Target, a DUF3915 family protein from Ectobacillus (possibly one domain of it): MFWSYREEMRNNTESALLQNVASGTYIAQLLIRNTHAVYKNIVFEGYANHIALFSGGNIPASGILRVHPDDIIAIVI

Starting minibinder, 79 residues: DEEEESLSTMFIIKESEEEGEEFLKIIAEWLKLPEEYIDDNGVIKAPGVRIIYLGGDPSILKFEVDSEELAEEIIELLQ

A model of the two together, with the target as the first chain:
Amino acid sequence: MFWSYREEMRNNTESALLQNVASGTYIAQLLIRNTHAVYKNIVFEGYANHIALFSGGNIPASGILRVHPDDIIAIVI
Amino acid sequence: DEEEESLSTMFIIKESEEEGEEFLKIIAEWLKLPEEYIDDNGVIKAPGVRIIYLGGDPSILKFEVDSEELAEEIIELLQ
């Protein structure tokens, strides 16, 4: 009896969360570690050097929200 | 279909597989699911929601929900 490589690949593909979200995608809700507020109605602007960028909605100062993926607790698209 | 249907995809991220499994139990109890609530592929099907336990480290749970209200309820379970 020998182990199948296909079973191992299935487990690995499940971890590619943010790599599959296109720039310009509308994000209904984003919950980040250590925040009191849920960001709502924002747009995913891009993903660079493992940092996710968001704009719009209730992001203060009309700026870009920069989020390390490890700080994301929940995301609703 | 004139009603505003909200189909939401949610991803919830836990710091470890243990924490992911703990949250999954909370969800199963909240939805009143039977004892064998997850199938061999890591999928849970319930009225208005489909949950795919992706696992890993960090642990990822994917939710497909029929309504924005259900998504909000799930977010409340995190807080």

The site centred on the target's hydrophobic last strand, Ile73 to Ile77, with Leu17 and Leu31 nearby. The binder's first strand paired with it through backbone hydrogen bonds, and its second helix reached target Leu31. All structures and binding effects here were computed, not measured. Each design modified the incumbent, the best so far, and was ranked against it.

## Design 1

L54I altered a residue in the binder's third strand that had no steady target contact. The design ranked about level and was not kept. Ile54 also made no lasting contact, and binder Ile13 stopped packing on target Ile72 at no apparent cost.

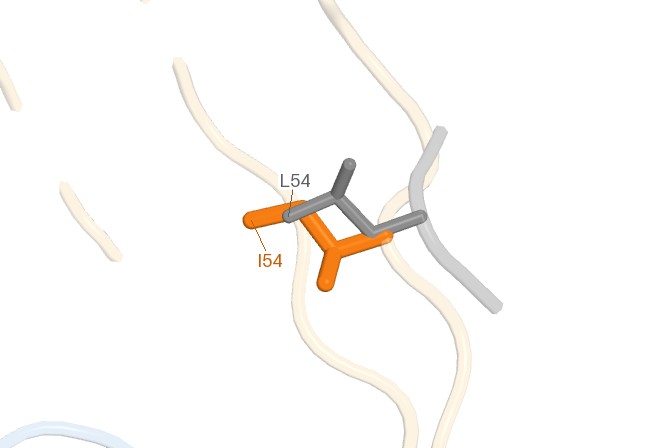
L54I, with the old side chain gray, the new one orange and no target residue (blue in other close-ups) near enough to draw. The close-ups each come from a single predicted structure, whose polar contacts are dashed; the text goes by what most predictions agree on, which may be fewer bonds.

## Design 2

F11L+L54P+A71W replaced Phe11, which packed on target Leu17 and Ile75, along with Leu54 and Ala71, which grazed target Val76. It ranked far lower, with no reliable binding pose. A smaller side chain at 11, proline in a strand or bulk at 71 could each have been responsible.

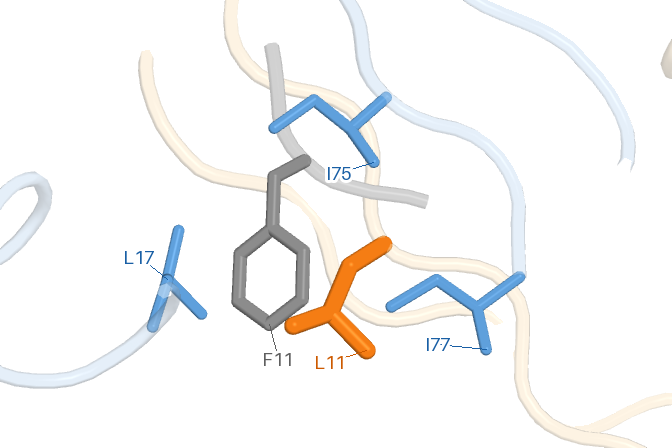
F11L beside target Leu17, Ile75 and Ile77.

## Design 3

In L7M+S8P+I60L+Q79N, Leu7 had no steady contact, while Ser8 brushed target Val76 and Ile77, Ile60 target Glu14, and Gln79 target Leu31 and Val38. The result ranked lower. Leu60 packed on target Leu17 and Asn79 hydrogen-bonded to target His36, while Ile13 left target Ile72. These contacts did not explain the drop.

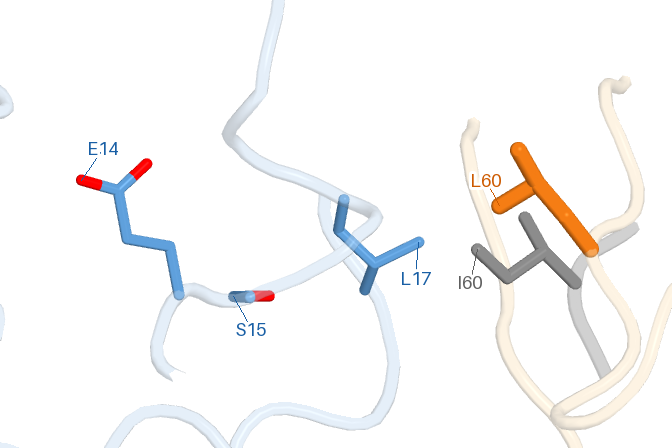
I60L near target Glu14, Ser15 and Leu17.

## Design 4

S8Y+Y53L+E72K+L78I changed Leu78, which packed on target Leu31, the lightly touching Ser8, Tyr53 away from the interface, and Glu72 at the fringe of target Gln29. It ranked lower, and its placement was uncertain. Beta-branched isoleucine may have suited the helix less than leucine, but no change was isolated.

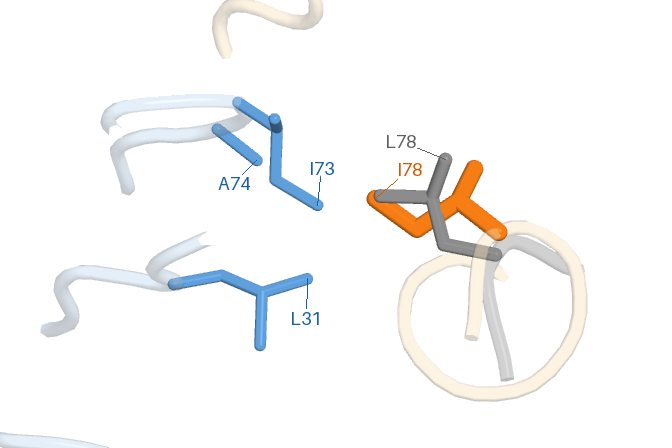
L78I with target Leu31, Ile73 and Ala74.

## Design 5

F11V alone replaced the ring lying against target Leu17 and Ile75. This ranked lower and gave no dependable pose. Valine favors strands, so the likelier problem was that it covered too little of the hydrophobic patch.

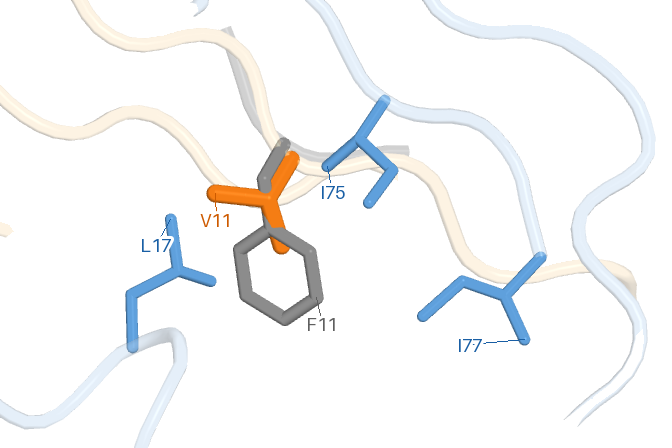
F11V laid onto the earlier pose, with target Leu17, Ile75 and Ile77.

## Design 6

L78R changed only the helix residue resting on target Leu31. The ranking fell far lower, and no convincing complex was predicted. Arginine probably put a charge where the target offered a nonpolar surface.

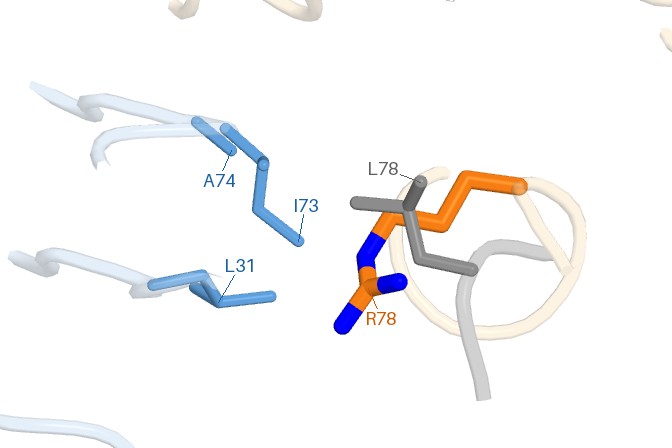
L78R among target Leu31, Ile73 and Ala74.

## Design 7

F11W+E72T+I75H altered the ring on target Leu17 and Ile75, plus two binder helix residues that skimmed target Gln29: Glu72 and Ile75, the latter also near target Ala74. It ranked far lower, without a settled pose. Polar histidine may have fitted poorly beside the hydrophobic strand, though the changes were confounded.

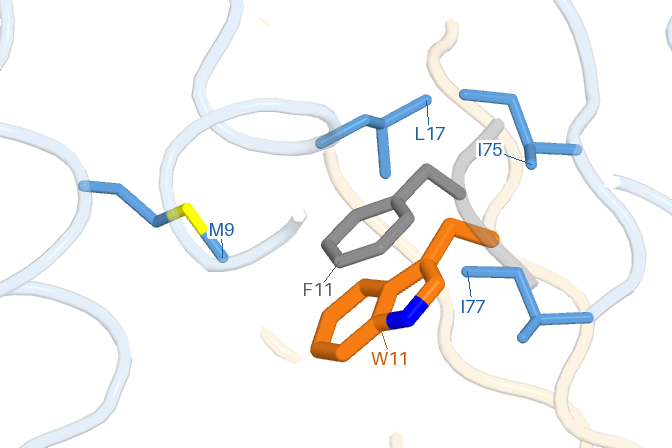
F11W with target Met9, Leu17, Ile75 and Ile77.

## Design 8

S8D+F11W+L54N revisited Phe11 on its hydrophobic patch, the marginal Ser8 and the noncontacting Leu54. It ranked much the same as the incumbent, which stayed. Trp11 preserved the packing and the backbone bond to target Ile75, and Asn54 gained a hydrogen bond involving backbone with target Arg6. A larger ring could evidently fit, shifting suspicion in design 7 toward the helix changes.

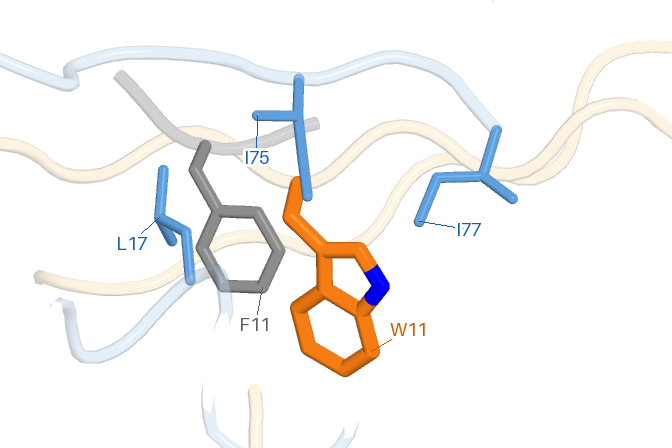
F11W against target Leu17, Ile75 and Ile77.

## Design 9

I13A shortened a strand residue that packed on target Ile72 and Ile73. The design ranked higher and became the incumbent. Ala13 kept the backbone bond to target Ile73 and now packed on target Leu17. Elsewhere, binder Pro58 settled on target Ala16, Ile60 on target Leu17, and Gln79 on target Leu31. Removing bulk probably let the two proteins sit closer.

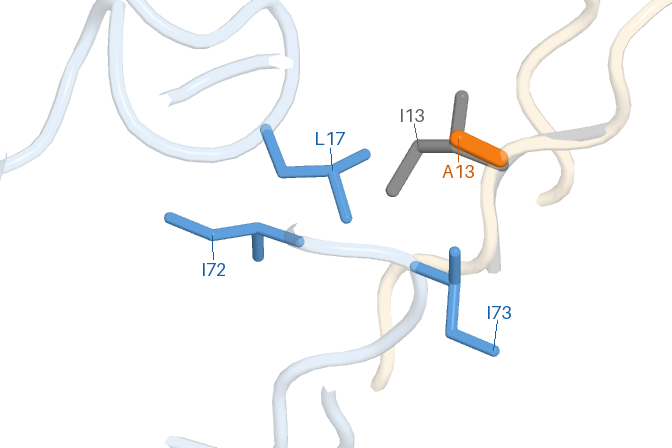
I13A, with the old binder laid onto the new pose, beside target Leu17, Ile72 and Ile73.

## Design 10

F11R+I12L+I60W replaced Phe11 and Ile60, both on target Leu17, and Ile12, which lightly touched target Leu17, Ile73 and Ala74. Its rank was far lower and its pose unresolved. Charge at 11 or crowding at 60 could have disrupted the packing around target Leu17.

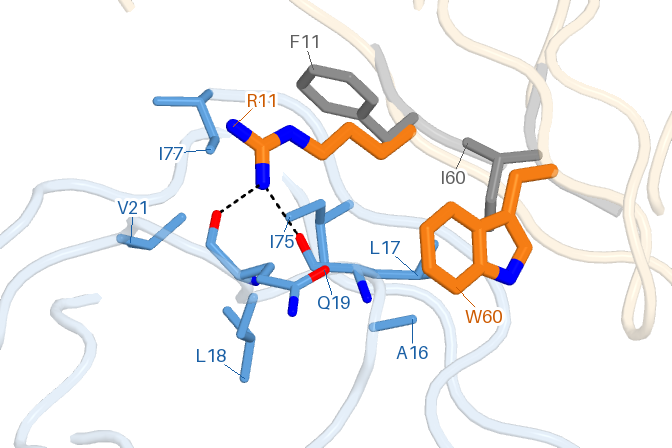
F11R+I60W near target Ala16, Leu17, Ile75 and Ile77.

## Design 11

F11H+I12L+E15D+E72L changed the same strand pair, plus Glu15 and Glu72, which in the incumbent formed salt bridges with target Arg33 and Lys40, respectively. This also ranked far lower, with no trustworthy pose. Histidine's smaller, more polar ring may have been a poor substitute for phenylalanine, but the other changes could have contributed.

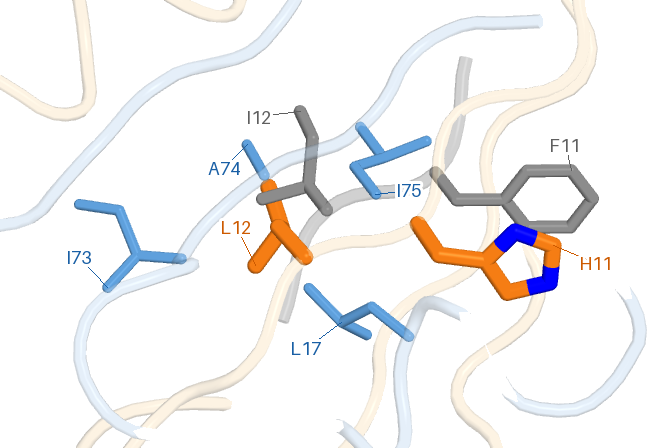
F11H+I12L with target Leu17, Ile73, Ala74 and Ile75.

## Design 12

I12M+A13Y+I75M altered the lightly engaged Ile12, Ala13 on target Leu17, and binder Ile75, now packed on target Val76. The combination ranked far lower and could not be placed reliably. Tyrosine plausibly overfilled the space where alanine had helped.

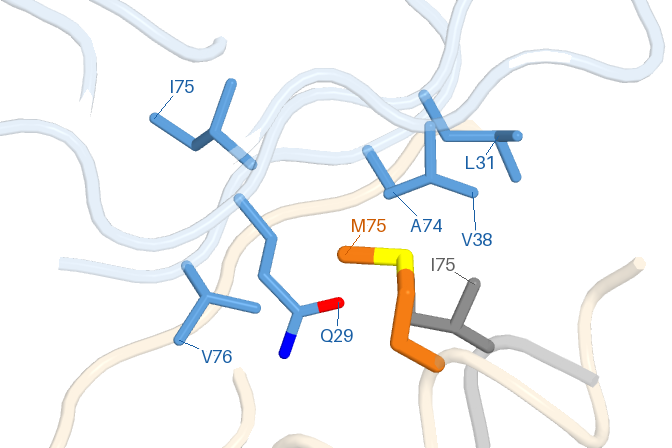
I75M near target Gln29, Leu31, Val38 and Val76.

## Design 13

M10Y+A13S+A71N+E72V replaced Met10 and Ala71, both packed on target Val76, along with Ala13 and the salt-bridging Glu72. A far lower ranking followed, with no clear pose. Three nonpolar contact residues had gained polar groups, which may have been costly to bury.

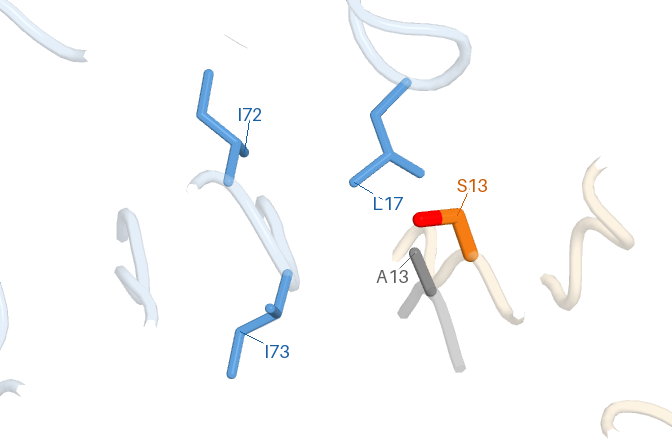
A13S beside target Leu17, Ile72 and Ile73.

## Design 14

I12W+A13W+P58V changed two neighbours in the pairing strand, both near target Leu17, and Pro58 on target Ala16. It ranked far lower, and the prediction found no firm arrangement. Adjacent tryptophans probably obstructed strand pairing.

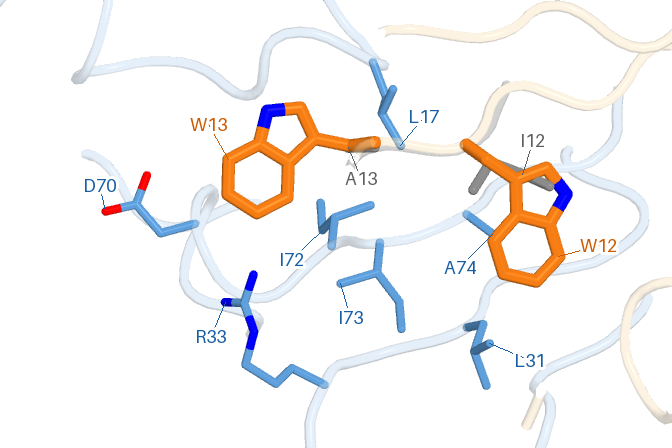
I12W+A13W laid onto the earlier pose, with target Leu17, Leu31, Ile72 and Ile73.

## Design 15

F11I+E15P+P58M+I60V altered the bridge to target Arg33 and three residues covering the target's Ala16, Leu17 and Ile75. The design ranked far lower. Its pose shifted: Ile11 packed on target Val76, while the backbone bonds to target Ile77 and Ile75 came from binder Met10 and Ile12. Pro15 and Met58 had no steady contacts, and Val60 packed on target Ala16. The strand had apparently slipped by one residue, perhaps because the ring no longer held it in register.

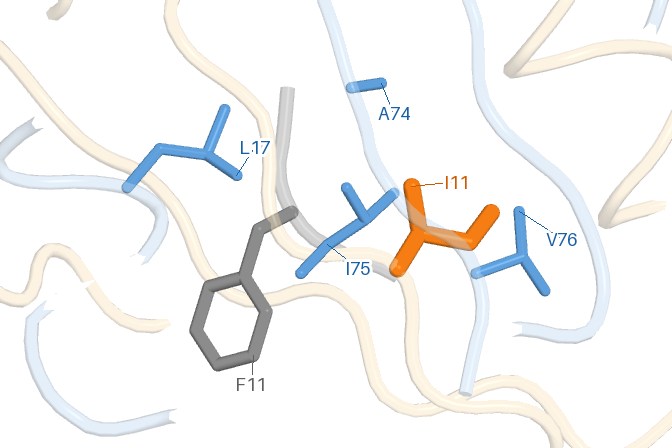
F11I with target Leu17, Ala74, Ile75 and Val76.

## Design 16

A13W+E72Q+Q79Y replaced Ala13 on target Leu17, Glu72 opposite target Lys40, and Gln79, which packed on target Leu31 and hydrogen-bonded to the backbone of target His36. It ranked far lower and lacked a credible pose. Bulk at 13 was again a suspect, although Gln79's amide was also gone.

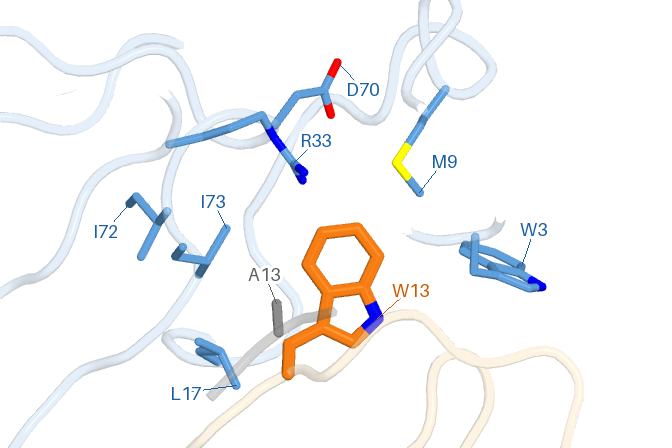
A13W near target Leu17, Arg33, Ile72 and Ile73.

## Design 17

S8A+L31M+I60V+E72S changed the marginal Ser8, the binder's noncontacting Leu31, Ile60 on target Ala16 and Leu17, and Glu72, the partner of target Lys40. It ranked higher, and all four changes were carried forward. Val60 packed on target Leu17, and Ser72 hydrogen-bonded to target Gln29, while Ala8 stayed marginal and Met31 made no steady contact. Smaller side chains may have eased the fit, though none could be credited alone. The salt bridge was dispensable in this setting.

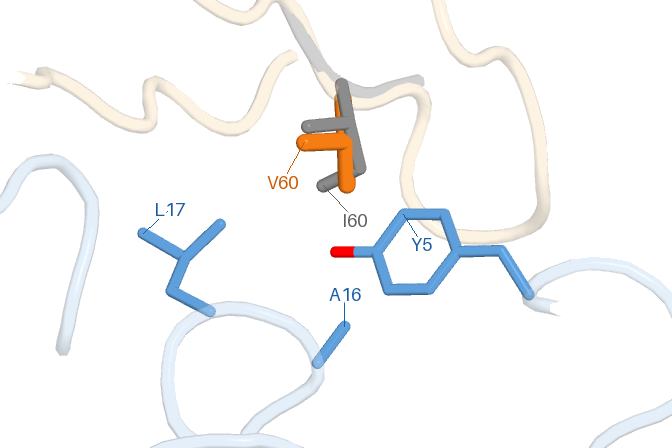
I60V with target Tyr5, Ala16 and Leu17.

## Design 18

G20A+S59V+E68H changed Gly20 and Ser59, neither in steady contact, and Glu68, which brushed target Ala28 and Gln29. This ranked higher and took over as incumbent. His68 added only light touches on target Val76 and Ile77, so the contacts explained little. Alanine in a helix and valine in a strand may have steadied the binder's fold.

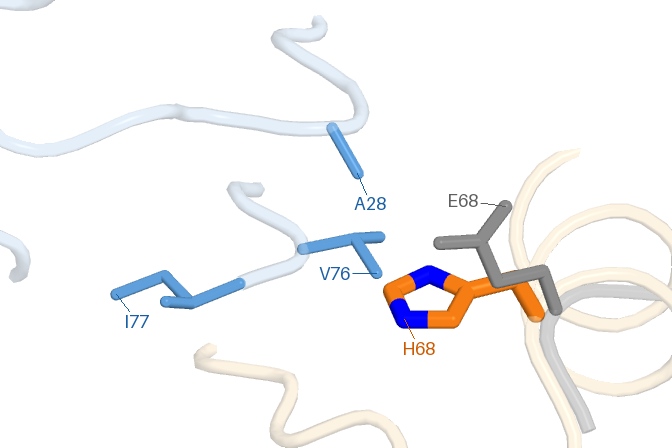
E68H near target Ala28, Val76 and Ile77.

## What the predictions favor

Design 18 was the overall best, ranking far higher than the start with a confidently predicted interface. It carried S8A+I13A+G20A+L31M+S59V+I60V+E68H+E72S.

Final sequence: DEEEESLATMFIAKESEEEAEEFLKIIAEWMKLPEEYIDDNGVIKAPGVRIIYLGGDPVVLKFEVDSHELASEIIELLQ

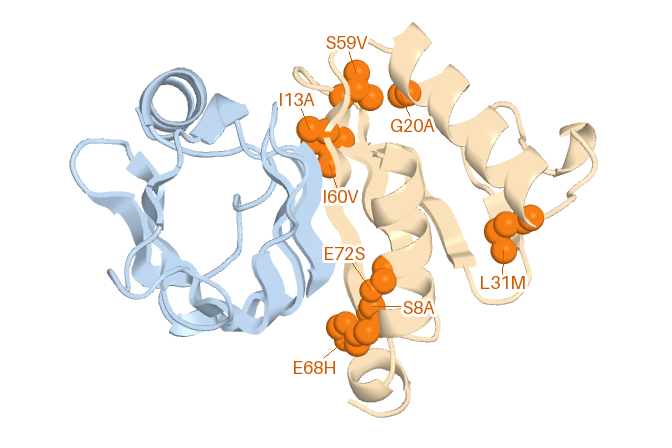
The final complex, target pale blue and binder pale orange, with side chains that differ from the start as orange spheres.

The predictions favored a strand held in register, with binder positions 9, 11 and 13 backbone-bonded to target Ile77, Ile75 and Ile73. Position 11 suited a large hydrophobic ring, phenylalanine or tryptophan, and position 13 suited alanine, which shared the target's Ala16–Leu17 loop with Pro58 and Val60. On the strand's other face, binder Met10, Ala71 and Ile75 covered target Val76, while Leu78 covered target Leu31. Polar contacts sat at the rim, from Ser72 to target Gln29 and from Gln79 to the backbone of target His36.

The clearest things to avoid were a small side chain such as valine at 11 and a charge such as arginine at 78. Aromatics at 13 and polar groups facing target Val76 also looked unfavorable, though they were tested only in combinations.